A site made mostly of loops offers a helical binder an awkward mixture of exposed backbone groups, scattered nonpolar patches and charged side chains. Such was the problem posed by the target here, a sulfocyanin-like C-terminal domain-containing protein from Alicyclobacillus. All structures and outcomes below were computed rather than measured, and experiments might tell a different story.

Target sequence: MPKSKRLMSIVWTTALAAGVLTGCGDVANSAPSSLMVTNTASRTADIYLIAGYNRNNVWDNFNGYANGNLNFSVPVGYQVALHVTNDGGVPYDVGVYTSDQQLAFPGAGNSMEDYVQNPSAGIMPGSSTTYKFVASRVGDYLLADLLYQFPGHNPSHLPLGMWGRFHVTQSGTPHVSST

Starting minibinder, 73 residues: DELTEEEKEAIRERAEELFDEHKAEVIREEGDLYSDDEIDGIAMQDAGKAFAKEAPSKKKFYKAYQYLLELVQ

The two are predicted to dock like this:
């Protein structure tokens, strides 16, 4: 399925370029290092996401990042909390998923089954939620918004570019990077 | 706890007013920076934020969001 609402995909490209909006209140992306607080002794990572942070990708971003440009990495066994706030004007959500869009770890967001049962499960503008999980299996996962925009208004935010990467490594230290 | 037809009509009217108001503002202040589709997307987001502040009800907000999506389709 192409990104059927081309306006969303086109706007993220143009809106990113429109970072030249001087004095218009558009906010530069968060520094990657500011997004995660870790504790090696307790093996915890607290990740702070803001959905709809700025105009990049027509607001379909986490902290300004879209289209796989944000990367989180934690060693296997880390306890992870995703602290998510919606600063946009549409419902947003986030989860950690396998490449076939299955929830990668229990508690790491809403499954597709959850959205089928409750299409209004997203985070409302101005609201926050927290997802907690254990990164229990080494692998490369999607950090994405699979919330459908609304019944009859496909696609979800994933094909619109609202995704990054979540890596669970065998060893090493937690880190965040952008590309 | 379903919305009445009167409530739905009020929500539709308010969502459309907010969209039109914010779209006019975006065009006036930043129209040269964006395509028509981008302007609609910005206006929808601005209207959604405003509606959510006025009516912090998940049910009413999702109905407004449905109407906003129809305006930009």
């Amino acid at each position: 399925m192409p990104k059927s609402k081309r306006l969303m995909s086109i706007v993220w490209t143009t809106a990113l370029a429109a970072g030249v909006l001087t004095g218009c209140g558009d906010v530069a992306n968060s520094a990657p290092s500011s997004l995660m607080v870790t504790n090696t002794a307790s093996r915890t990572a607290d990740i702070y996401l803001i959905a709809g942070y700025n105009r990049n990708n027509v607001w379909d971003n986490f902290n300004g990042y879209a289209n796989g440009n944000l990367n989180f990495s934690v060693p296997v066994g880390y306890q992870v909390a995703l602290h998510v706030t919606n600063d946009g004007g549409v419902p947003y959500d986030v989860g950690v998923y396998t490449s076939d869009q299955q929830l990668a770890f229990p508690g790491a967001g809403n499954s597709m089954e959850d959205y089928v049962q409750n299409p209004s499960a997203g985070i409302m503008p101005g609201s926050s939620t927290t997802y907690k999980f254990v990164a229990s299996r080494v692998g490369d996962y999607l950090l994405a918004d699979l919330l459908y925009q609304f019944p009859g208004h496909n696609p979800s935010h994933l094909p619109l570019g609202m995704w990054g990467r979540f890596h669970v490594t065998q060893s090493g230290t937690p880190h965040v990077s952008s590309t | 706890d379903e919305l009445t037809e009167e409530e739905k009509e009020a929500i539709r009217e308010r969502a459309e007013e907010l969209f039109d108001e914010h779209k006019a503002e975006v065009i006036r202040e930043e129209g040269d920076l964006y395509s028509d589709d981008e302007i609609d997307g910005i206006a929808m987001q601005d209207a959604g934020k405003a509606f959510a502040k006025e009516a912090p009800s998940k049910k009413k907000f999702y109905k407004a969001y449905q109407y906003l999506l129809e305006l930009v389709q």

The starting model engaged the target mainly through the binder's second and third helices. Each round made one mutation in the current lead, the best design up to that point.

Round 1 introduced G48A, a variant expected to bind far more weakly than the starting design. G48, in the binder's second helix, had only grazed target G89, and with alanine there the binder could not be placed reliably. The helix may have passed too close to the target loop to admit even a methyl group.

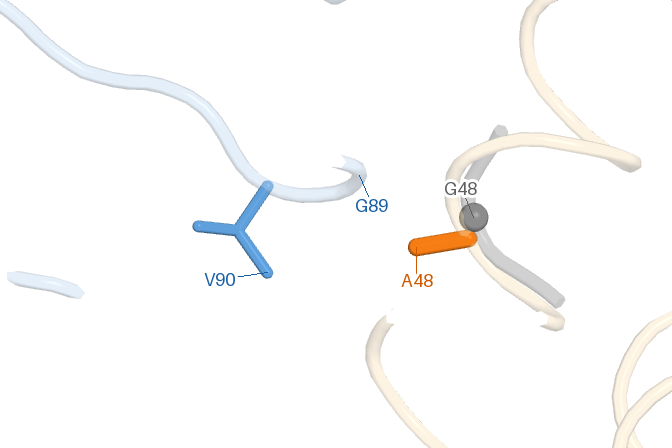
G48A laid onto the earlier pose near target G89 and V90, with the old side chain gray, the new one orange and target residues blue. In every panel, a dashed line is a polar contact in that particular model; a bond that most other predictions lack is treated as absent in the text.

With Q45N, in round 2, predicted binding was enhanced. In the second helix, Q45 had rested against target W59 and V90 while hydrogen bonding to Y92 and the backbone of G89. Asparagine, one methylene shorter, kept both bonds and lay against W59 and G89. The pose shifted: binder E38 and I42 reached target V58, and I42 also met W59, although binder K49 lost its packing against G89. The shorter amide probably let the helix settle more closely on the target. Q45N became the current lead.

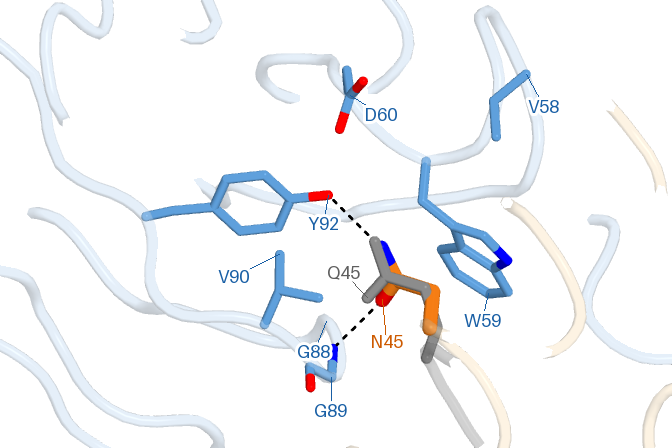
Q45N among target W59, G89, V90 and Y92.

In round 3, N45L greatly weakened modelled binding. Leucine resembles asparagine in shape, but its side chain cannot form the hydrogen bonds to target G89 and Y92. No dependable pose emerged, suggesting that those bonds helped to locate the binder.

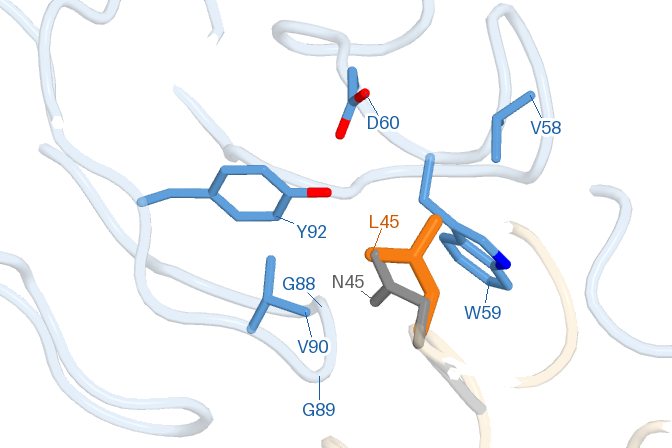
N45L laid onto the earlier pose, with target W59, G89 and Y92.

The E29P variant of round 4 was a far weaker predicted binder than the current lead. E29, in the first helix, had merely brushed target R55; proline made no lasting contact, and the binder adopted another pose. Since proline lacks a backbone amide hydrogen, disturbance of the helix seemed a likelier cause than the loss of so faint a contact.

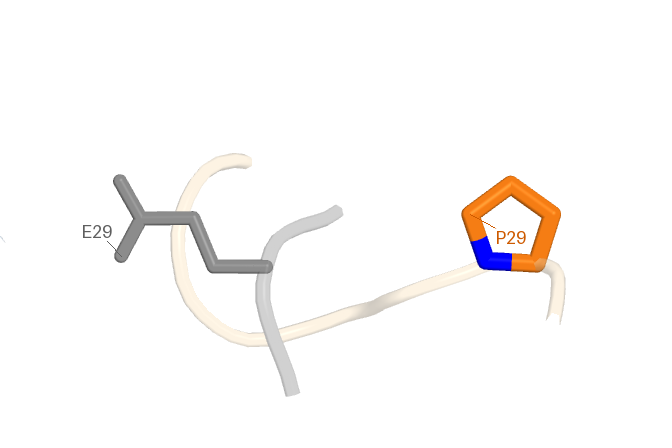
E29P, with no target residue near enough to be drawn.

Round 5 produced F61M, which was expected to bind much more weakly than the current lead. From the third helix, F61 had covered target V90, P91, M124 and P125, whereas methionine only skimmed the last two. The binder shifted, gaining contact between its N45 and target V90 but losing I42 against W59, A52 against P125 and the hydrogen bond from K58 to the S120 backbone. Methionine apparently supplied neither the ring's broad packing nor anything to replace it.

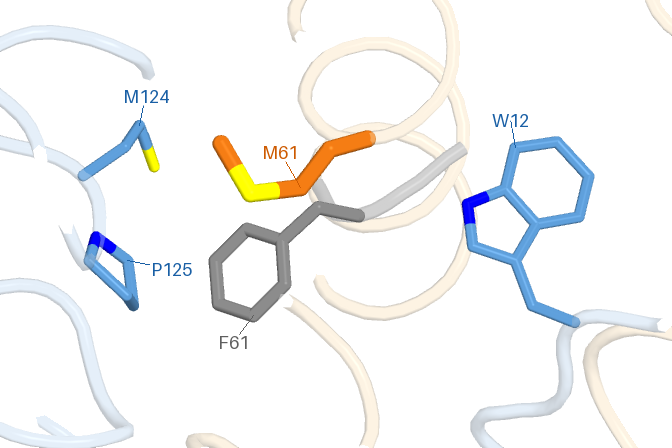
F61M with the binders superimposed, showing target W12, M124 and P125.

In the presence of N45I, in round 6, computed binding was sharply diminished. Isoleucine retained contact with target W59 but formed neither hydrogen bond, and in the shifted pose binder I42 left target V58. Together with leucine and glutamine, this result implied that position 45 needed a polar amide, preferably a short one.

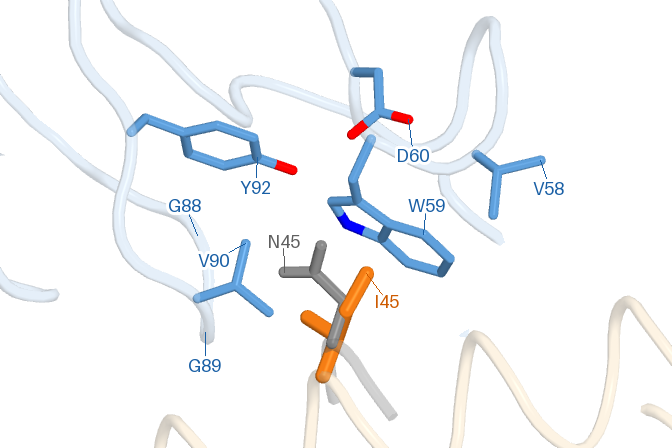
N45I beside target V58, W59, G89 and Y92.

In round 7, Y65Q severely weakened predicted binding. Y65, in the third helix, had lain against target V90, P91 and Q149 and hydrogen bonded to the Q149 backbone. The glutamine variant had no trustworthy placement. Glutamine can also donate hydrogen bonds, so the missing property was probably the ring's surface or reach.

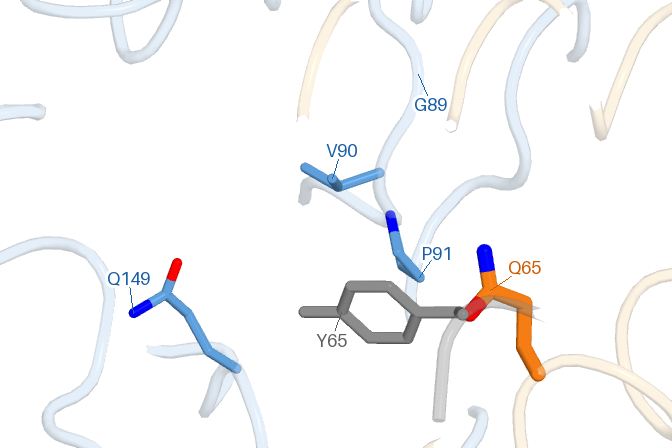
Y65Q laid onto the earlier pose near target V90, P91 and Q149.

The E29D variant of round 8 was essentially no different from the current lead in modelled binding. The shorter acid gave up a marginal contact with target R55 at no evident cost, supporting the view that proline had acted through the backbone. E29 was retained.

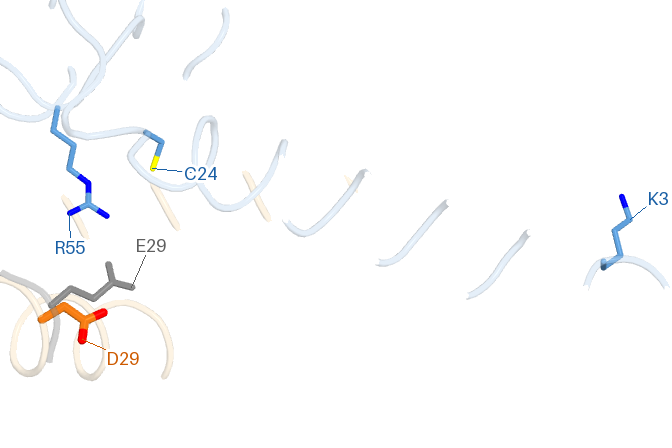
E29D with target K3, C24 and R55.

Round 9 gave Y65E, a variant predicted to bind far more weakly than the current lead. The tyrosine's packing and hydrogen bond disappeared, and glutamate, in a different pose, only grazed target G89, P91 and M124. A carboxylate is costly to strip of water and was presumably a poor match for this largely nonpolar patch.

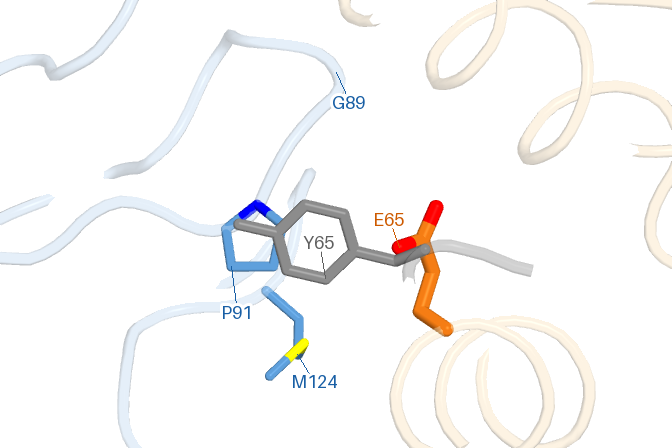
Y65E with the binders superimposed, showing target G89, P91 and M124.

With A52F, in round 10, modelled binding fell steeply. A52, in the second helix, had sat against target P125. Phenylalanine touched both P125 and G126, but the binder lay differently, perhaps because the original arrangement had no room for a ring.

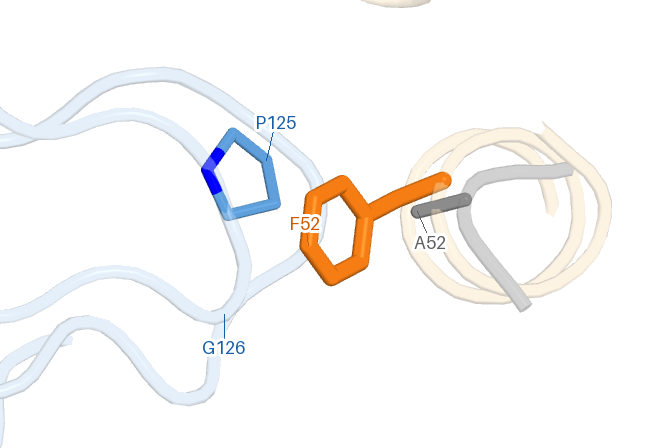
A52F with the binders superimposed, beside target P125 and G126.

In round 11, A52M weakened predicted binding, though less drastically. Methionine likewise extended the contact from target P125 to G126 and changed the pose. Its flexibility may have eased the crowding, but alanine remained in the current lead.

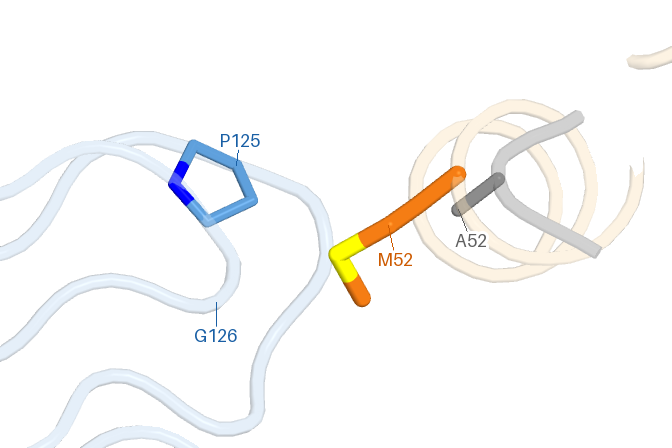
A52M with the binders superimposed, beside target P125 and G126.

The D46E variant of round 12 was a stronger predicted binder than the current lead. In the second helix, D46 had formed a salt bridge with target R55 and a hydrogen bond to W59. Glutamate preserved both and also packed against W59. Elsewhere, binder E29 gained a salt bridge with R55, and binder M44 met target V90. The extra methylene plausibly added nonpolar contact without sacrificing the polar ones. D46E was carried forward alongside Q45N.

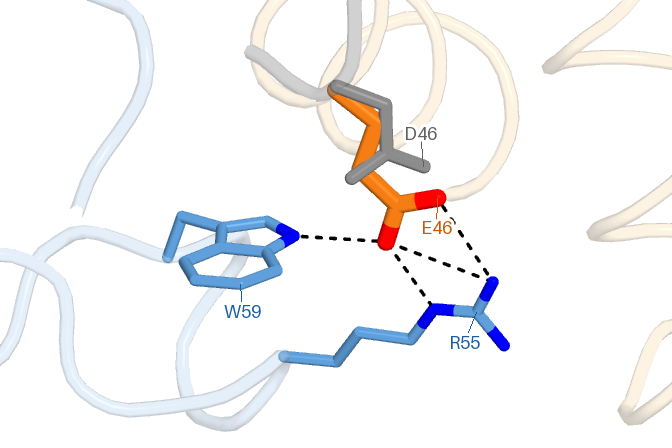
D46E with target R55 and W59.

Round 13 tested L69F, which was expected to bind on par with the current lead. L69, in the third helix, had contacted target F150, and phenylalanine reached Q149 and H153 as well. Binder F61 and Y65 gained contacts with target G89 and F150, respectively, while binder M44 lost V90. The contacts did not make clear why the broader footprint brought no benefit, and leucine stayed.

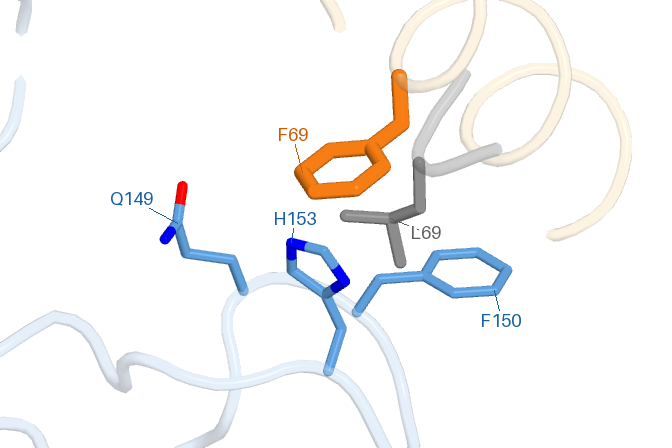
L69F beside target Q149, F150 and H153.

In the presence of L33Q, in round 14, computed binding appeared unaffected. Neither side chain at this binder loop position held a steady contact with the target, which probably explained the tolerance. Although binder Y65 gained packing against target F150, the mutation was not kept.

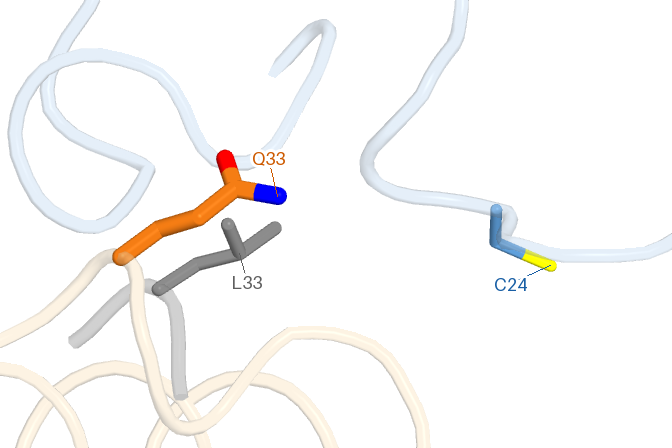
L33Q with target C24.

In round 15, F61R had no appreciable effect on predicted binding. The ring's packing against target P91, M124 and P125 gave way to hydrogen bonds with S127 and the P125 backbone. Binder K49 gained contact with target W59, while binder K58 lost its bond to S120. Unlike methionine, arginine seemed to compensate for the missing ring with polar interactions. The current lead kept F61.

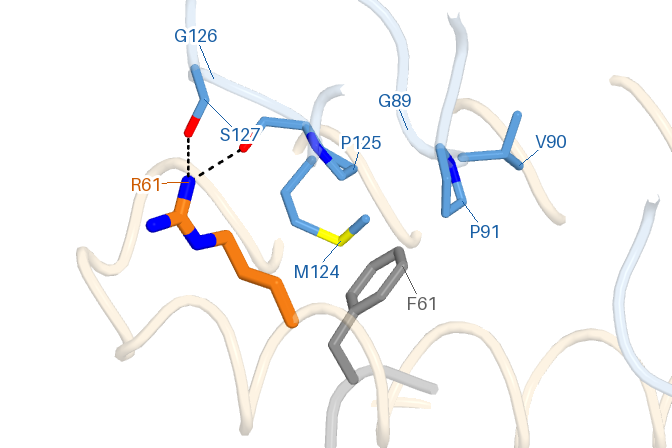
F61R among target P91, M124, P125 and S127.

The best design overall was Q45N/D46E, which had a confidently modelled interface and was predicted to bind far better than the starting design.

Final sequence: DELTEEEKEAIRERAEELFDEHKAEVIREEGDLYSDDEIDGIAMNEAGKAFAKEAPSKKKFYKAYQYLLELVQ

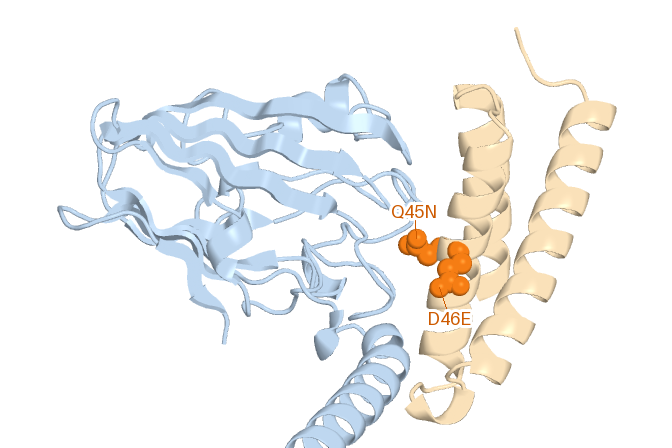
The final complex, with the target pale blue, the binder pale orange and the Q45N/D46E side chains as orange spheres.

In the binder's second helix, the predictions favored polar side chains of well-matched length: a short amide at 45 to hydrogen bond with target Y92 and the G89 backbone, and glutamate at 46 to engage both R55 and W59. Binder E29 and E30 also paired with R55, binder K49 paired with D87, and binder I42 covered V58 and W59, although of these only position 29 was varied. In the third helix, the predictions favored tyrosine at 65 against target V90, P91 and Q149. Position 61 needed either phenylalanine for packing or arginine for alternative hydrogen bonds, and leucine or phenylalanine served about equally at 69 against target F150.

The changes to avoid, by the same predictions, were added bulk at binder G48 and A52, aliphatic side chains at 45, methionine at 61, glutamine or glutamate at 65, and proline at 29. The modelled gains came from adjusting a side chain by a single methylene while preserving its polar interactions.